The target is a bacterial TIR domain-containing protein: MKVFISHAEADEELAKRIADTLQNAGLEVWDHRREILPGDNWADKVAQALRESNAMVVLLTPAALHSSWVRREIEYALGQKTYSKRLIPVLVGPPEEISEDDVPWILRYLNMIRLTKPEQKKNLKEITEALLAVAEA

The starting binder is a nanobody, numbered sequentially along its chain: QLQLVESGGGLVQAGGSMRLSCAASGSIIGYGMGWHRQAPGKQRELVAAIVRNFTIDDDSVKGRFTISRDNTKNTVYLQMNSLKVEDTAVYYCARGEIFSTYDAFYWGQGTQVTVSS

This is the structural model for those sequences.
Amino acid sequence: MKVFISHAEADEELAKRIADTLQNAGLEVWDHRREILPGDNWADKVAQALRESNAMVVLLTPAALHSSWVRREIEYALGQKTYSKRLIPVLVGPPEEISEDDVPWILRYLNMIRLTKPEQKKNLKEITEALLAVAEA
Amino acid sequence: QLQLVESGGGLVQAGGSMRLSCAASGSIIGYGMGWHRQAPGKQRELVAAIVRNFTIDDDSVKGRFTISRDNTKNTVYLQMNSLKVEDTAVYYCARGEIFSTYDAFYWGQGTQVTVSS
Repeated sequence: MKVFISHAEADEELAKRIADTLQNAGLEVWDHRREILPGDNWADKVAQALRESNAMVVLLTPAALHSSWVRREIEYALGQKTYSKRLIPVLVGPPEEISEDDVPWILRYLNMIRLTKPEQKKNLKEITEALLAVAEA
Repeated sequence: QLQLVESGGGLVQAGGSMRLSCAASGSIIGYGMGWHRQAPGKQRELVAAIVRNFTIDDDSVKGRFTISRDNTKNTVYLQMNSLKVEDTAVYYCARGEIFSTYDAFYWGQGTQVTVSS
């Protein structure tokens, strides 16, 4: 299982911490920090990463919900059999900051995780557990 | 304006099977299609959805209901097996863009499914 983390630019630091948590648990994670070099075409590298991955974690923040890139990445995963049941939406923040009603309807019916306190490392393990559970299915 | 017309509902005994159809007056290609149900006194809830190659079913119907689509006929189906009395509800067909909320959905008029013991 190779994991792609879809996120808005504003959420880069949280995405790094999640990637590190997943890698420490033994999961393979596509990491743009290693895979994209100066002079590379960013869009081509992301497209390649999406084709090579077969699981996705989506960080749903207000910024992500308005991101055309995050939208396209989700649409790609929904169209691929390789991602079947391996799309994990992560709703970041408490209900008063981000509501489930703001989430696209299809994502609300997946194994959606609410990450209320993303700064706490112990809370990131739930994402690892969700990915390991769908890998067994 | 798009219209969705459900058919195939009716009375069935528990343990039985039934197939619902939803005919769309326009294309369903590229959209999310779903079946929702509303039991008396309850809120409308998703039963099954199909988006491209991705299918979802509610845990209450898992393994018993199968959603499918025929893009050439602009038709969506719900095959319901091993029906239970608690499956009694009005079943609605819906079409929405993948990245929409229910406020932007097109809904059918509904078809009654009644499961008797």

The site is largely helical. The nanobody's CDR2 and CDR3 loops cover two stretches of the target, one from Arg71 to Ser84 and the other around Trp105, Ile106 and Tyr109. All structures and binding outcomes here are predictions, with no experiment behind them.

We begin with E97D in CDR3, where the glutamate's backbone hydrogen-bonds to target Trp105. My guess from the prediction is that it leaves binding unchanged, so the starting design remains the current lead. Aspartate keeps that bond and adds a salt bridge to target Arg71, with no evident net benefit.

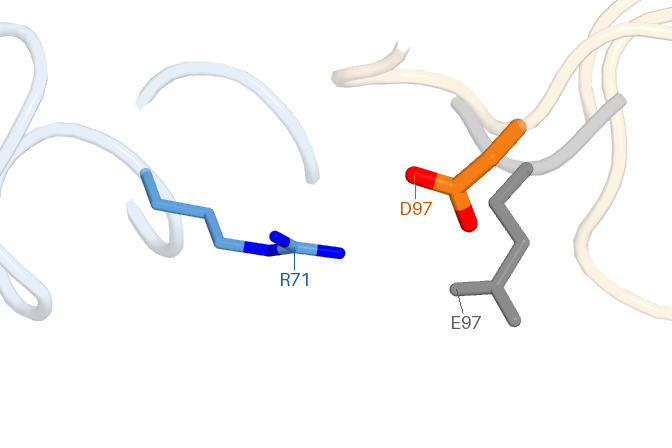
E97D beside target Arg71, with the old side chain gray, the new one orange and target residues blue. Each close-up shows one of several predicted models, with close polar atoms joined by dashes; the description keeps to bonds found in a majority of the models.

E97I replaces the same glutamate with a branched hydrophobic residue. If it is made, binding is likely to be poorer. The complex cannot be modelled reliably, but the contrast with aspartate suggests that an acid suits this spot near target Arg71.

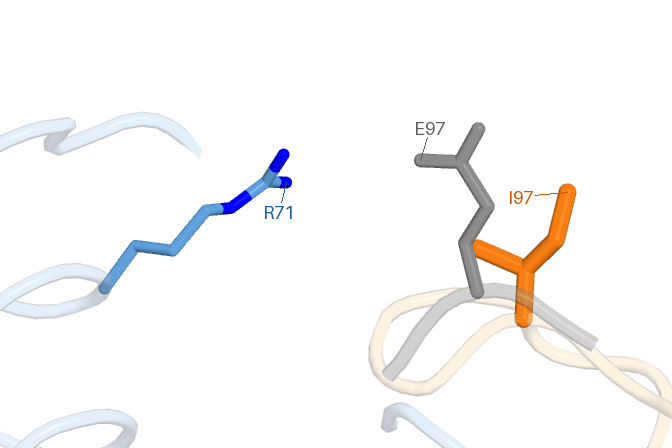
E97I beside target Arg71.

G32T/F54H/E97M changes that glutamate along with CDR1's Gly32, which grazes target Trp105, and CDR2's Phe54, which rests against target Leu78, Ser84 and Leu110. The nanobody is now predicted to bind less readily. No dependable placement emerges, and the blame cannot be divided among the mutations.

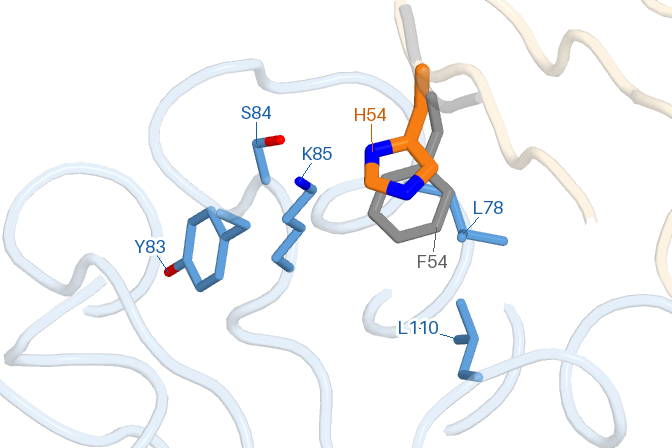
F54H among target Leu78, Ser84 and Leu110.

F99E puts an acid in place of the CDR3 ring lying against target Arg71, Ile74, Glu75 and Pro104. I expect it to weaken binding. There is no trustworthy geometry to inspect, though losing a broad nonpolar surface and bringing negative charge toward target Glu75 are plausible costs.

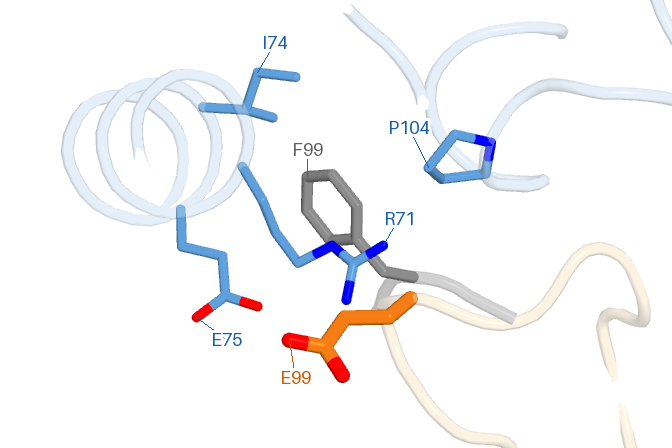
F99E with target Arg71, Ile74, Glu75 and Pro104.

F99Y/Y102W alters that ring together with CDR3's Tyr102, which contacts target Trp105 and hydrogen-bonds to target Tyr109. With both made, binding is likely to be comparable, and the current lead stays. The new tyrosine bonds to the backbone of target Ala64 but leaves Glu75, while the tryptophan retains only target Trp105. Gains and losses may cancel.

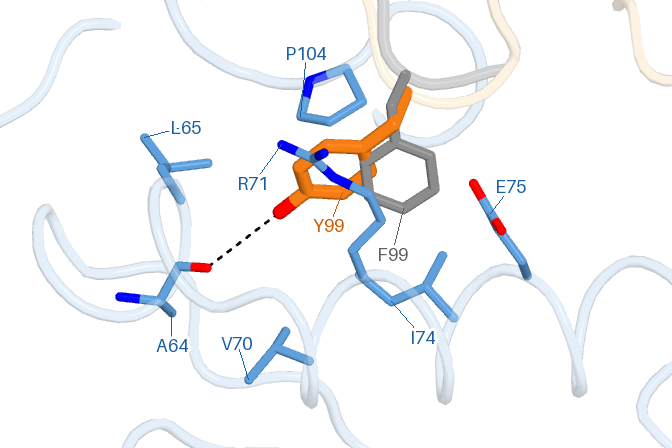
F99Y with target Ala64, Arg71, Ile74 and Pro104.

The next round, N53A, trims a CDR2 asparagine that hydrogen-bonds to the backbone of target Gly79 and touches Lys81. The modelled nanobody binds more readily and becomes the current lead. Alanine makes a backbone-to-backbone bond with target Leu78 and nestles against Gly79, Gln80 and Lys81, while binder Phe54 gains target Ala77. A small side chain probably lets the loop sit closer.

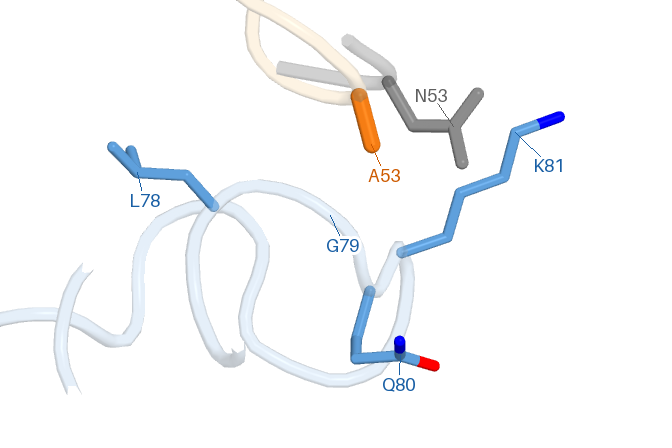
N53A against target Leu78, Gly79, Gln80 and Lys81.

A53R puts a long, charged side chain against that same Leu78 to Lys81 stretch of the target. My expectation is weaker binding, so alanine stays. Arginine touches only target Gly79. Binder Val51 gains target Leu78, and binder Phe54 takes over the backbone bond but loses target Ala77, as though the loop shifts to accommodate the bulk.

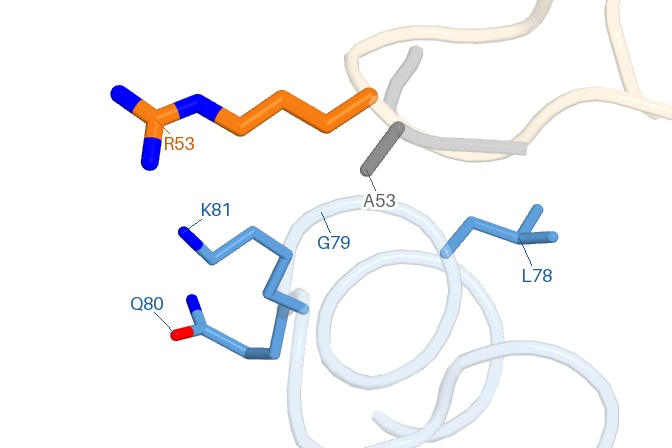
A53R against target Leu78, Gly79, Gln80 and Lys81.

G96A/I98L/F105Y lies wholly in CDR3. Binder Gly96 skims target Trp105, binder Phe105 leans on it, and binder Ile98 brushes it along with target Leu78, Pro104 and Ile106. If these are made, binding is likely to be better, and all three enter the current lead. Alanine now presses on target Trp105, leucine meets target Glu75, and tyrosine has no stable partner. Binder Thr101 also engages target Asp102 and Arg108, and binder Asp103 reaches target Trp105. The loop seems to settle as a whole, and no single mutation can take the credit.

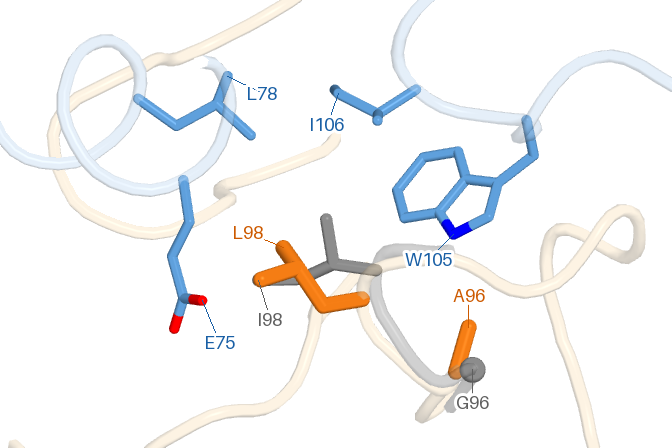
I98L and G96A with target Glu75, Leu78, Trp105 and Ile106.

T101A shortens the threonine that now touches target Asp102 and bonds through its backbone to target Arg108. The nanobody is predicted to bind far less readily. Alanine keeps the first contact but loses the bond, and binder Asp103 lets go of target Trp105 and Tyr109. Since alanine has the same backbone groups, I infer that threonine's side chain helps shape the loop.

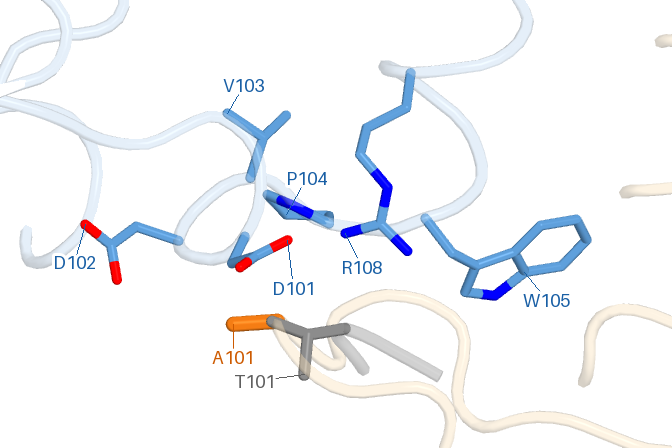
T101A near target Asp102, Trp105 and Arg108.

R52N/L98M/F99W changes CDR2's Arg52, which lies on target Leu78 and Gly79, plus binder Leu98 and Phe99, both on the target helix bearing Glu75. I expect this to weaken binding greatly. Asparagine keeps only target Gly79, methionine adds target Leu78, and tryptophan loses target Glu75. Binder Ala53 also slips off target Gly79 and Gln80, so a disturbed CDR2 may contribute, whichever mutation is responsible.

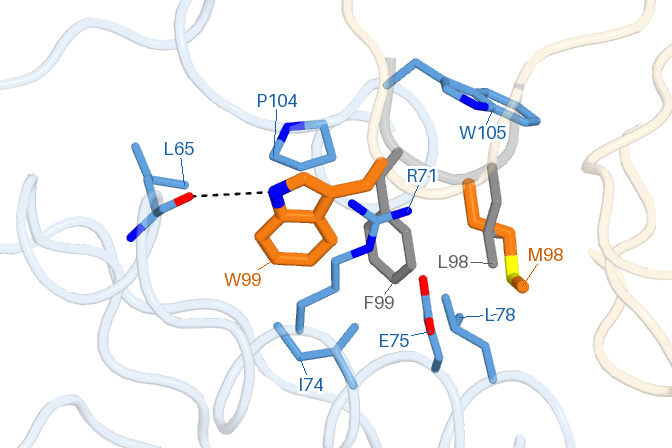
F99W and L98M with target Arg71, Ile74, Glu75, Leu78 and Pro104.

E97M/S100L replaces two CDR3 residues whose backbones hydrogen-bond to target Trp105. With this pair, binding is likely to be much poorer. No convincing arrangement of the complex is found. Losing the acid, crowding the serine's position, or both could be the cause.

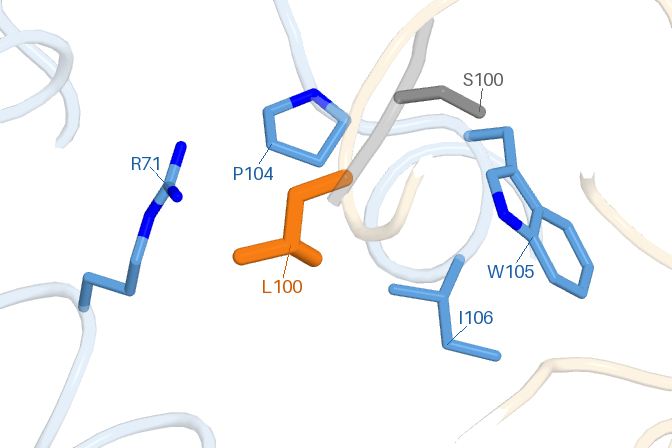
S100L laid onto the earlier design's pose, with target Arg71, Pro104, Trp105 and Ile106.

F54L swaps out a ring that in the current lead sits among target Ala77, Leu78, Tyr83, Ser84, Leu87 and Leu110. In the prediction, the nanobody binds less readily. Leucine contacts target Leu78, Ile106 and Leu110 and makes a backbone bond to the first, but binder Ala53 loses target Lys81 and binder Ile56 loses target Leu110. The smaller side chain probably underfills the pocket.

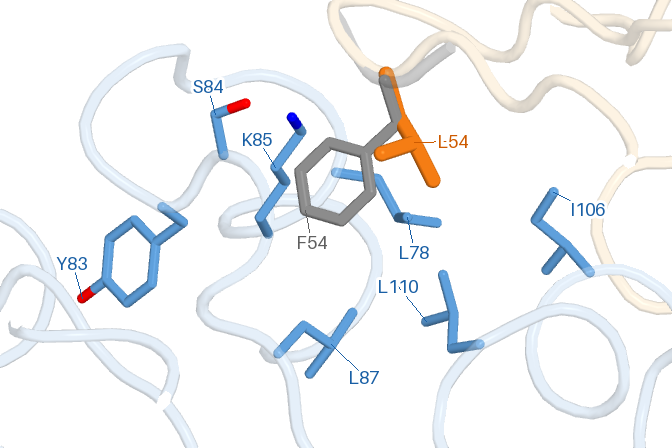
F54L among target Leu78, Tyr83, Leu87, Ile106 and Leu110.

R52L/Y102S replaces the arginine over target Leu78 and Gly79, and a tyrosine that by now only grazes target Trp105. My guess is that it strengthens binding, and both mutations join the current lead. Leucine keeps the arginine's contacts and adds target Glu75, while serine stays marginal. Binder Asp103 gains packing against target Tyr109, though binder Ile56 loses target Leu110. Leucine may fit the helix surface better and serine may give its neighbour room, but this round does not separate them.

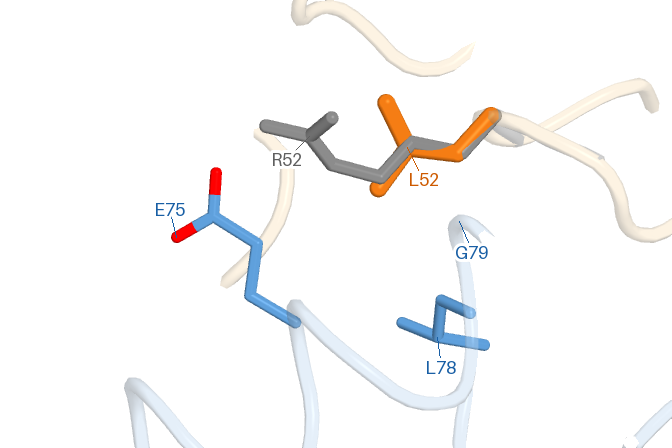
R52L against target Glu75, Leu78 and Gly79.

I56V/S100I shortens the CDR2 isoleucine on target Ile106 and Tyr109, and enlarges the serine whose backbone pairs with that of target Trp105. If both are made, binding is likely to be far poorer. Both positions keep their partners, and new contacts even form with target Trp105. However, binder Asp103 abandons target Trp105 and Tyr109 for a salt bridge with Arg108, which may be a costly exchange.

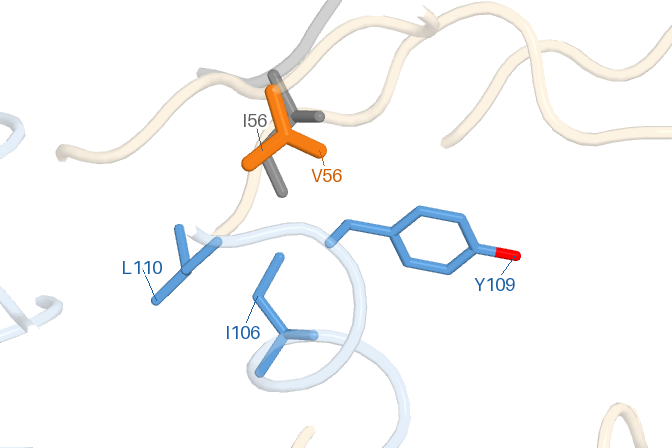
I56V with target Ile106, Tyr109 and Leu110.

F54Y/F99V/D103N changes the ring in the target's Leu78 pocket, the ring over target Ile74, and the aspartate holding target Trp105 and Tyr109. The nanobody is now expected to bind far less readily. Tyrosine bonds to the backbones of target Leu78 and Lys85 but loses Ala77, Tyr83 and Leu87. Valine gives up target Ile74, and asparagine turns to target Arg108, which binder Thr101 releases. Any of these shifts could contribute.

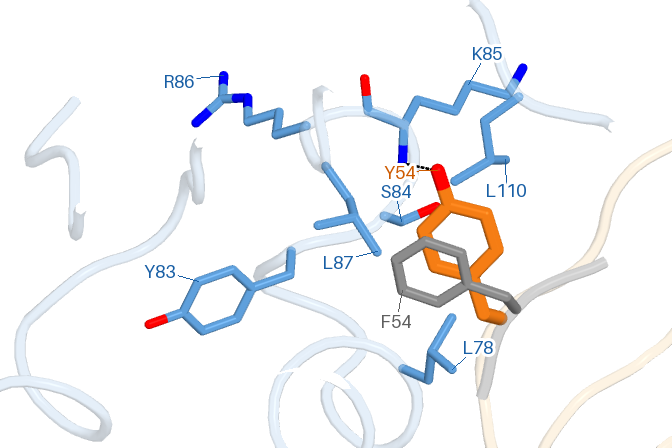
F54Y among target Leu78, Tyr83, Lys85, Leu87 and Leu110.

The best design overall carries R52L/N53A/G96A/I98L/Y102S/F105Y. Its interface is confidently modelled, and it is predicted to bind far better than the start: QLQLVESGGGLVQAGGSMRLSCAASGSIIGYGMGWHRQAPGKQRELVAAIVLAFTIDDDSVKGRFTISRDNTKNTVYLQMNSLKVEDTAVYYCARAELFSTSDAYYWGQGTQVTVSS

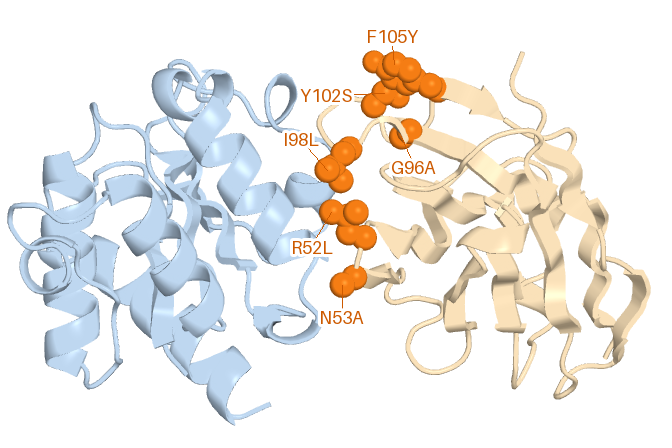
The final complex, with the target pale blue, the binder pale orange and side chains that differ from the start as orange spheres.

Against this target, the predictions favor a close-fitting, nonpolar CDR2: leucine at 52, a small alanine at 53, phenylalanine at 54 filling the pocket around target Leu78, and isoleucine at 56. Binder Ala49 and Val51 cover target Trp105, and framework Leu46 meets target Tyr109.

In CDR3, they favor Ala96, an acid at 97 and Ser100 around target Trp105, with binder Leu98 and Phe99 along the target's Glu75 helix. Binder Thr101 appears to keep its neighbour Asp103 against target Trp105 and Tyr109. Single mutations argue against arginine at 53, leucine at 54, isoleucine at 97, glutamate at 99 and especially alanine at 101. Bulk at 100 also looks unfavorable, though it appears only in combinations. A new hydrogen bond or salt bridge seems to offer little when it costs existing packing.